# Design review: a minibinder against a DUF1289 protein

The target is a DUF1289 domain-containing protein from Pseudomonadaceae.

Target sequence: MSESAVHRQKTPCVGLCSTVFGDLVCRGCRRFLHEIVDWNRYDAEQKAAVWRRIEQLTEQVVMTRIEIISMIRFRQTLAAAKLPGVEELPLALQIHRLLTRLPDDWPEDCGIGPRADYRTLGRRQLREVIDQELFALADAYYQRHVAGGQGAGLMPGS

The site combines a loop region, including target Thr11, Cys13 and Cys17, with a helix presenting the nonpolar Leu33, Ile36 and Val37 and the polar Asn40 and Arg41. The binder is a helical, 85-residue miniprotein.

Starting design: NVSRKEVVDILDNDESDILKFVKENGGDVDEFAKNLESIKEKIKKGKVKDIYDKMFLGMVLSIAESIDNPVIFEILKEYYERILQ

In silico complex, binder last:
Amino acid sequence: MSESAVHRQKTPCVGLCSTVFGDLVCRGCRRFLHEIVDWNRYDAEQKAAVWRRIEQLTEQVVMTRIEIISMIRFRQTLAAAKLPGVEELPLALQIHRLLTRLPDDWPEDCGIGPRADYRTLGRRQLREVIDQELFALADAYYQRHVAGGQGAGLMPGS
Amino acid sequence: NVSRKEVVDILDNDESDILKFVKENGGDVDEFAKNLESIKEKIKKGKVKDIYDKMFLGMVLSIAESIDNPVIFEILKEYYERILQ
């Protein structure tokens, strides 16, 4: 179920500074460097567009790796984690945020778990896999659509 | 006319709230605190020039908005707009 767009007026920032290492994509929130710099100059539609990209990427990566075993148990687990503002987020972002609070092994009653291809990974390991893929997809998007529309590292044919 | 001292002072006064936000969102509090100390020194010396320093201040400004602290937000925003020129 899609939540209200109210969360899209707030920053997606989680306080990671990965762009300090020459990256053009934040490893925490997946905003591009220029989007972080310009955020407070954006109007509501510009902010929503940034969020929509982040939401779509997160859904693609999370929902292909995590399954919901019980929605009721998941919602109970999420509420117990007391994550600020999490109720306003789409499901995939709720799951991603929850992964920062779960124990290293998968708790039996948390209502979510890894899909078949990922069942040998602990929760921390799967979060790292998810975060690496989110960065890779965001970087590929940046190279294709922002840095010149040809994707990362393309050379013109001669 | 926000002075560099005013910016550093407000960051010092509200650092605990900023770091609480970072912790609650799963960020690395120790790393963020180190970066915050580094940027305060650069502000004091008028040496905020690197695009990554500007990105980090943009993140702090975003956090100030998220924790609904209008005093730090307006002070940082005024300073930030000057260094972006």
């Amino acid at each position: 179920m899609s939540e209200s767009a109210v969360h899209r007026q707030k920053t997606p920032c989680v306080g990671l500074c990965s762009t300090v290492f020459g990256d053009l994509v934040c490893r925490g929130c997946r905003r591009f460097l220029h989007e972080i710099v310009d955020w407070n100059r954006y109007d509501a539609e510009q902010k929503a567009a940034v969020w929509r990209r982040i939401e779509q990427l997160t859904e693609q990566v999370v929902m292909t790796r995590i399954e919901i075993i019980s929605m009721i148990r998941f919602r109970q687990t999420l509420a117990a984690a007391k994550l600020p503002g999490v109720e306003e987020l789409p499901l995939a972002l709720q799951i991603h945020r929850l992964l920062t609070r779960l124990p290293d092994d998968w708790p039996e009653d948390c209502g979510i778990g890894p899909r078949a291809d990922y069942r040998t990974l602990g929760r921390r390991q799967l979060r790292e896999v998810i975060d690496q893929e989110l960065f890779a997809l965001a970087d590929a998007y940046y190279q294709r659509h922002v840095a010149g529309g040809q994707g990362a590292g393309l050379m013109p044919g001669s | 006319n926000v002075s560099r001292k005013e910016v550093v002072d407000i960051l010092d006064n509200d650092e605990s709230d900023i770091l609480k936000f970072v912790k609650e969102n799963g960020g690395d509090v120790d790393e963020f605190a180190k970066n915050l100390e580094s940027i305060k020194e650069k502000i004091k010396k008028g040496k905020v020039k690197d695009i990554y320093d500007k990105m980090f201040l943009g993140m702090v400004l975003s956090i100030a908005e998220s924790i609904d602290n209008p005093v730090i937000f307006e002070i940082l925003k005024e300073y930030y707009e000057r260094i972006l020129q």

All structures and binding outcomes here are computational estimates, and none has been measured. Each mutant is made from and compared with the template, the best design so far.

## 1. E41K/Y52K/S62D

Binder Glu41 has no stable contact, Tyr52 lies against target Thr19, Gly22 and Leu33 with hydrogen bonds to the loop backbone, and binder Ser62 touches target Thr11. In predicted binding, this set matches the template, which stays.

Binder Asp62 gains a salt bridge to target Arg31, while Lys52 loses nearly all the tyrosine's contacts. A gain and a loss may cancel.

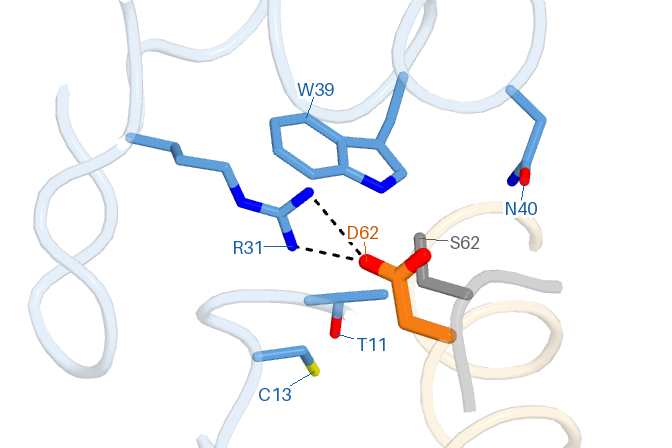
S62D (old side chain gray, new orange) with target Thr11, Cys13, Arg31, Trp39 and Asn40 (blue). The close-ups each come from a single predicted structure, whose polar contacts are dashed; a bond that most other predictions lack is treated as absent in the text.

## 2. E81D

Binder Glu81, on helix 4, forms a salt bridge with target Arg41. Once E81D is introduced, the predicted interaction is essentially unaltered, and the mutation is dropped. The shorter aspartate scarcely reaches the arginine, suggesting that the bridge contributes little.

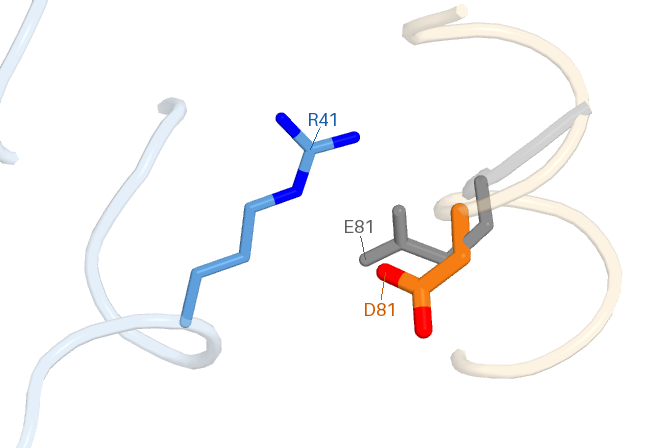
E81D with target Arg41.

## 3. E24Q

Binder Glu24, on helix 1, rests against target Pro84. The E24Q mutant's modelled binding is on par with the template's, so glutamate stays. Glutamine only grazes target Arg101, and the proline contact appears dispensable.

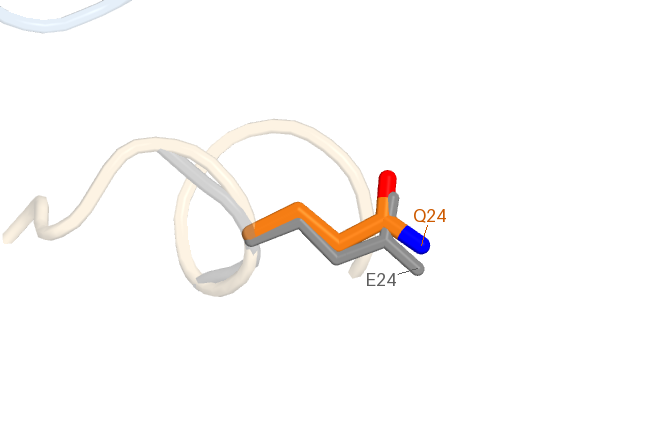
E24Q, with the old binder superimposed on the new pose.

## 4. F73Y

Binder Phe73, on helix 4, brushes target Asn40. F73Y brings no predicted change in binding and is not kept. The added hydroxyl hydrogen-bonds to that asparagine, but binder Met59 loses target Cys13, perhaps offsetting the gain.

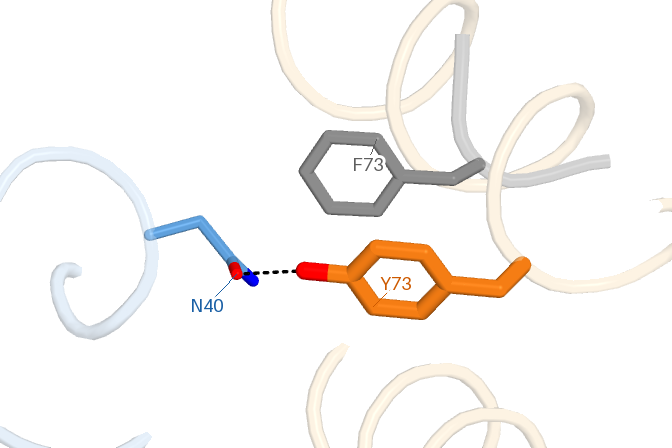
F73Y with target Asn40.

## 5. L61D/S62A/L84I

Binder Leu61 contacts target Asn40, binder Ser62 meets target Thr11, and binder Leu84 sits against target Val37 and Arg41. The set is predicted to underperform the template by a wide margin and is discarded.

No reliable bound arrangement emerges. Placing a charge where leucine was packed is a plausible cause, though no mutation is isolated.

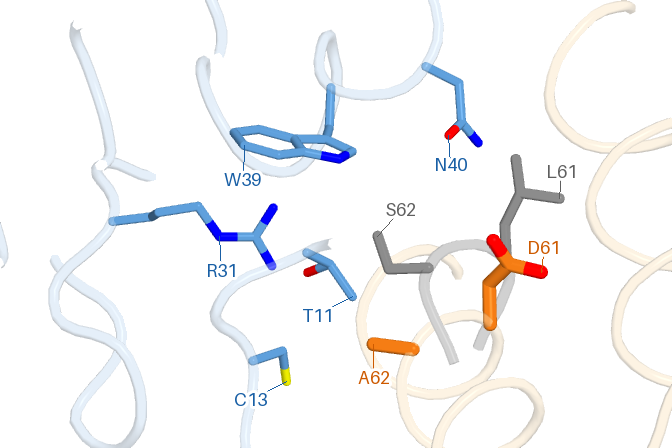
L61D/S62A with target Thr11, Cys13, Arg31, Trp39 and Asn40.

## 6. E81K

This mutation reverses the charge of binder Glu81, the partner of target Arg41. With E81K in place, computed binding remains about the same, and the template stands. Lysine finds no lasting contact, further evidence that the bridge is optional.

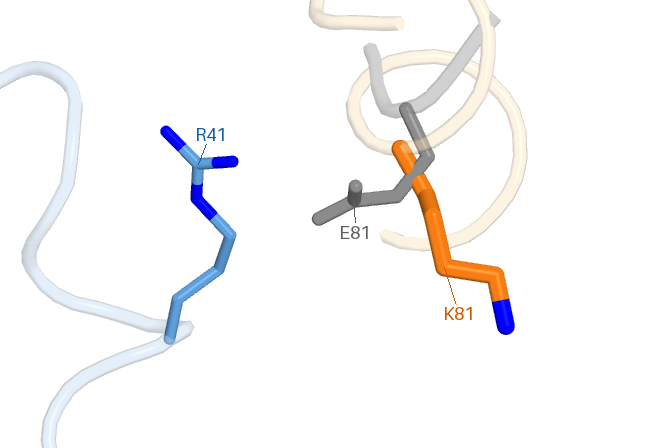
E81K with target Arg41.

## 7. F21L/I51M/M59P

Binder Phe21 grazes target Cys13, binder Ile51 contacts target Leu33, and binder Met59 lies across target Cys13 and Cys17. This mutant's predicted binding is far weaker than the template's, and it is set aside.

The complex cannot be modelled with confidence. Proline probably disrupts helix 3 while removing methionine's packing, but the other mutations may contribute.

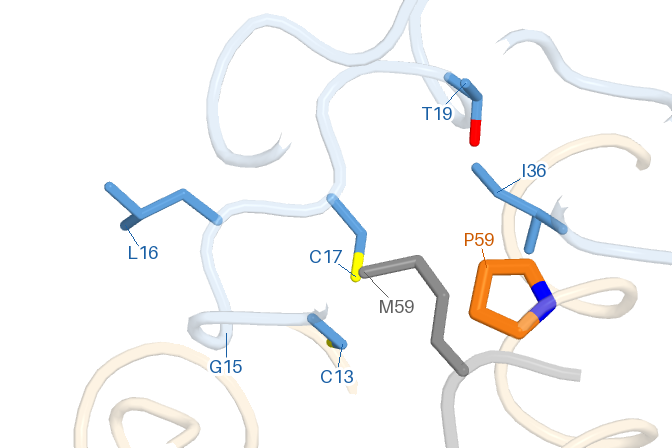
M59P with target Cys13, Gly15, Leu16, Cys17, Thr19 and Ile36.

## 8. S62D

Binder Ser62, on helix 3, touches target Thr11. S62D alone gives a better predicted binder and becomes the template.

Aspartate hydrogen-bonds to target Thr11, packs against it and Cys13, and forms a salt bridge with Arg31. The carboxylate likely suits this spot because both a hydroxyl and a positive charge lie within reach.

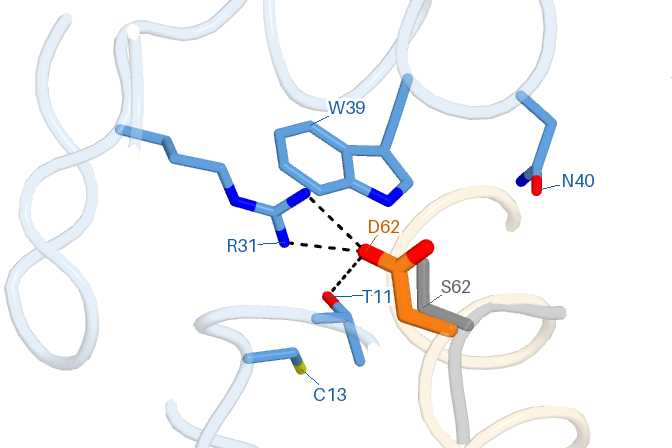
S62D with target Thr11, Cys13, Arg31, Trp39 and Asn40.

## 9. E65V

Binder Glu65, on helix 3, lies against target Lys10. Once E65V is introduced, the predicted interaction weakens, so glutamate stays.

Valine only skims target Asn40, and new contacts from binder Val22 and Asp62 do not compensate. A long acidic side chain probably complements the lysine better, and valine is also less favorable in helices.

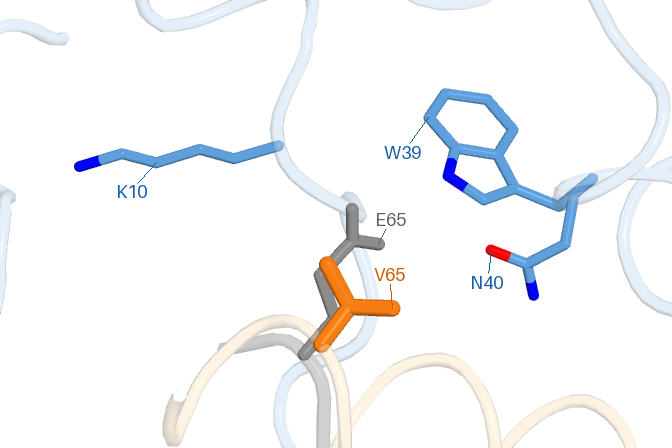
E65V with target Lys10, Trp39 and Asn40.

## 10. E31V/I63V/Y80R

Binder Glu31 brushes target Ser18, binder Ile63 grazes target Cys13 and Gly15, and binder Tyr80 hydrogen-bonds to the backbone of target Val37. As modelled, the set underperforms the template and is dropped.

Arginine keeps the backbone bond, but neither valine holds a contact. Binder Met59 also loses target Cys13, and the bridge to target Arg41 opens. Several small losses may add up.

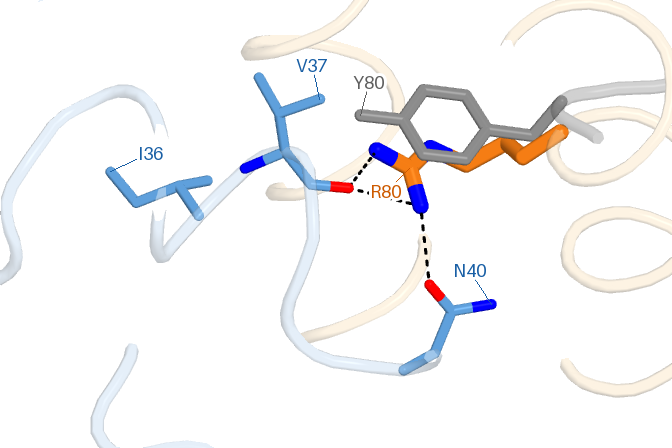
Y80R with target Ile36, Val37 and Asn40.

## 11. E31D

Binder Glu31, on helix 2, has only marginal contact with target Ser18. The E31D mutant's expected binding is level with that of the template, which stays. Aspartate touches target Thr19 just as lightly, consistent with a peripheral position.

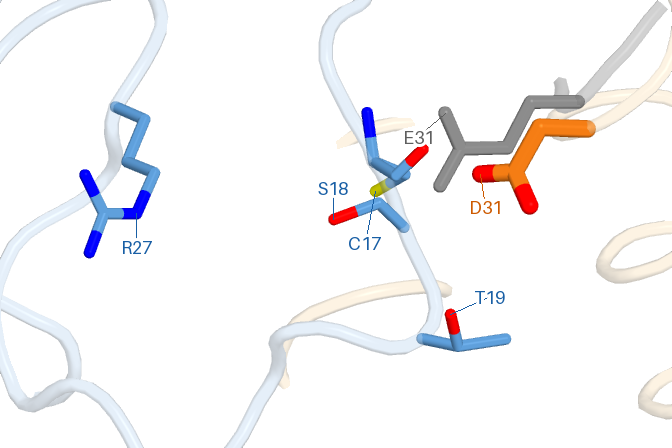
E31D with target Cys17, Ser18, Thr19 and Arg27.

## 12. Y52K

In this template, binder Tyr52 packs against target Phe21 and Leu33 and hydrogen-bonds to the Gly22 backbone. Y52K gives a worse predicted binder and is rejected.

Lysine retains only target Phe21, so the ring and hydroxyl apparently serve to span loop and helix. This supports the idea that Y52K masks the benefit of S62D in mutant 1.

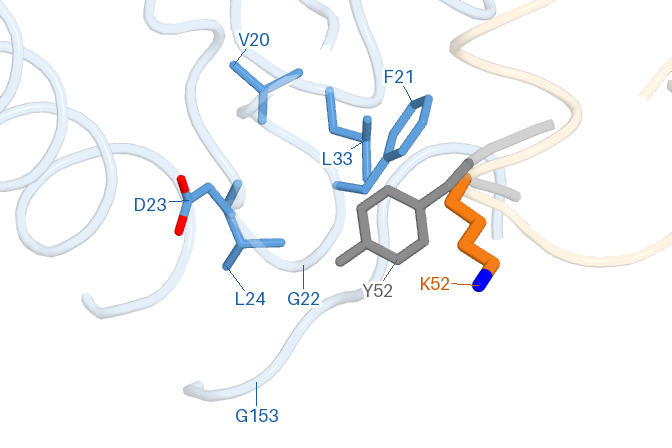
Y52K with target residues including Phe21, Gly22, Asp23 and Leu33.

## 13. L61P/E65R/D68H

Binder Leu61 and Glu65 contact target Asn40 and Lys10 respectively, while the binder's loop residue Asp68 has no stable partner. This set falls far below the template in predicted binding and is discarded.

No dependable placement is found. Proline may distort helix 3, and arginine may repel target Lys10. Both mutants that replace binder Leu61 fare very poorly, although neither tests it alone.

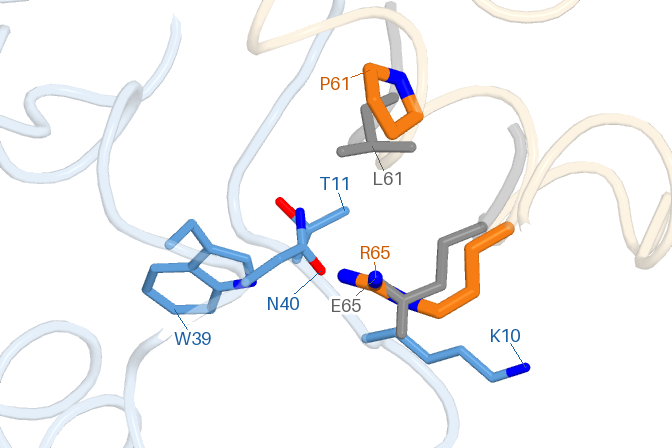
L61P/E65R superimposed on the template's pose, with target Lys10, Thr11, Trp39 and Asn40.

## 14. E31P/I51M/L84M

Binder Glu31 skims target Ser18, binder Ile51 contacts target Leu33 and Val37, and binder Leu84 meets target Val37 and Arg41. With these mutations introduced, the computed interaction weakens, and the template stands.

Proline reaches target Cys17, which binder Met59 loses. Binder Met51 keeps both partners, but Met84 loses target Arg41. Lost packing or proline strain in helix 2 could be responsible.

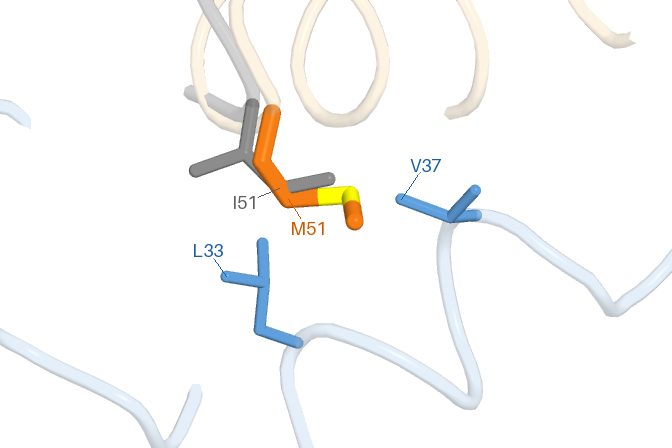
I51M with target Leu33 and Val37.

## 15. F56Y

Binder Phe56 touches target Cys17 in the starting design but has no persistent contact in this template. F56Y yields no change in predicted binding and is not kept. Tyrosine also finds no partner, which probably explains the indifference.

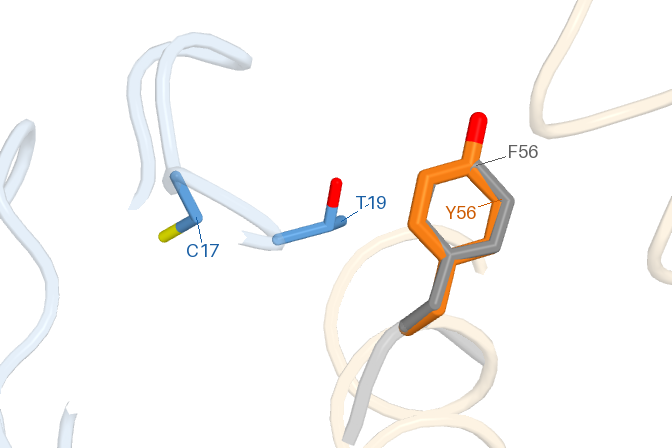
F56Y with target Cys17 and Thr19.

## 16. N25M/I51L/S66L

Binder Asn25 touches target Val14 and hydrogen-bonds to target Arg97. Binder Ile51 contacts target Leu33 and Val37, and binder Ser66 grazes target Thr11. N25M/I51L/S66L makes a better predicted binder, and all three mutations enter the template.

Binder Met25 keeps only target Val14, and binder Leu51 only target Leu33. Binder Leu66 now covers target Thr11 and Cys13, while binder Glu65 gains a hydrogen bond to that threonine's backbone. Added nonpolar packing on the loop is a plausible reason, but the credit belongs to the set.

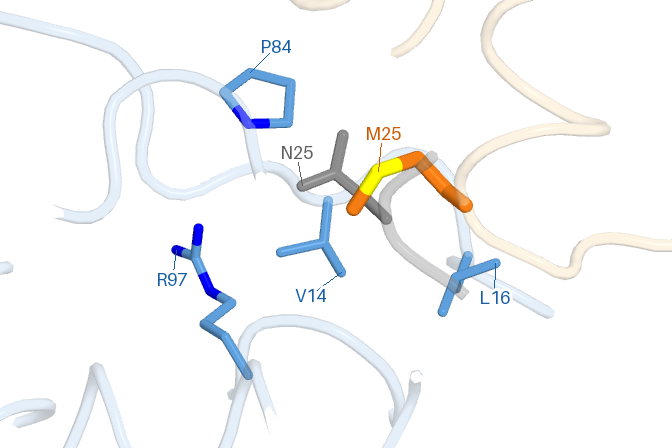
N25M with target Val14, Leu16, Pro84 and Arg97.

## 17. G27T

Binder Gly27, in the loop between helices 1 and 2, lightly touches target Leu16. G27T is predicted to outperform the template and is adopted.

Threonine hydrogen-bonds to the backbone of target Gly15 and Cys17 and packs against that cysteine, as binder Phe32 now does too. Binder Met25 shifts to target Gly15, and binder Leu66 takes over target Val14. Securing the target's loop backbone likely outweighs the losses, which include binder Tyr52's hydrogen bond.

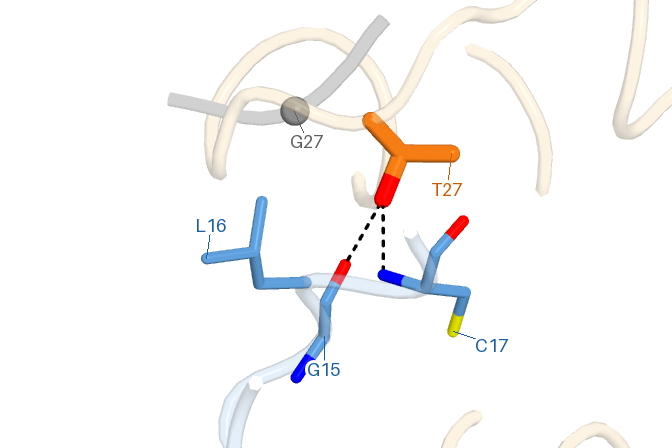
G27T with target Gly15, Leu16 and Cys17.

## What the target wants

The best design is mutant 17, carrying N25M/G27T/I51L/S62D/S66L. Its interface is confidently modelled, and its predicted binding is far better than the starting design's.

Final sequence: NVSRKEVVDILDNDESDILKFVKEMGTDVDEFAKNLESIKEKIKKGKVKDLYDKMFLGMVLDIAELIDNPVIFEILKEYYERILQ

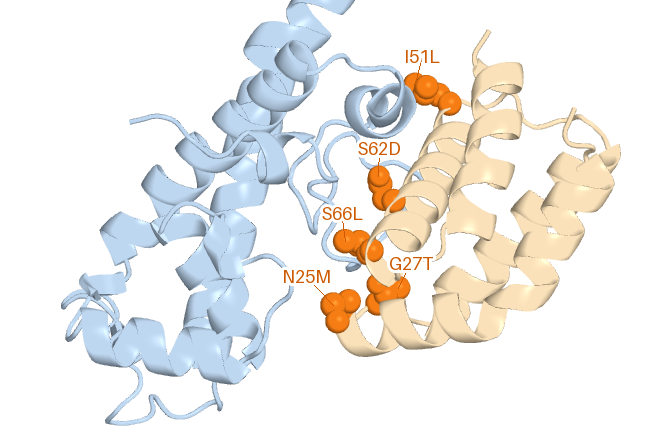
The final complex, with the target pale blue, the binder pale orange and mutated side chains as orange spheres.

The predictions favor a close fit to the target loop from Thr11 to Cys17. The clearest evidence supports aspartate at binder position 62, facing target Thr11 and Arg31, and threonine at binder position 27, bonding to the loop backbone. Nonpolar binder Met25, Leu51 and Leu66 are favored as a group. The binder also does better with tyrosine than lysine at 52, and with glutamate than valine at 65.

Binder Met55, Leu61, Tyr80 and Leu84 cover the target helix, and binder Phe32 and Met59 meet target Cys17. These bulky, largely nonpolar side chains seem worth keeping, though none is tested alone. The single changes tried at binder positions 24, 31, 56, 73 and 81 make little predicted difference. The predictions most disfavor sets that put proline into helix 3 or a charge at binder position 61.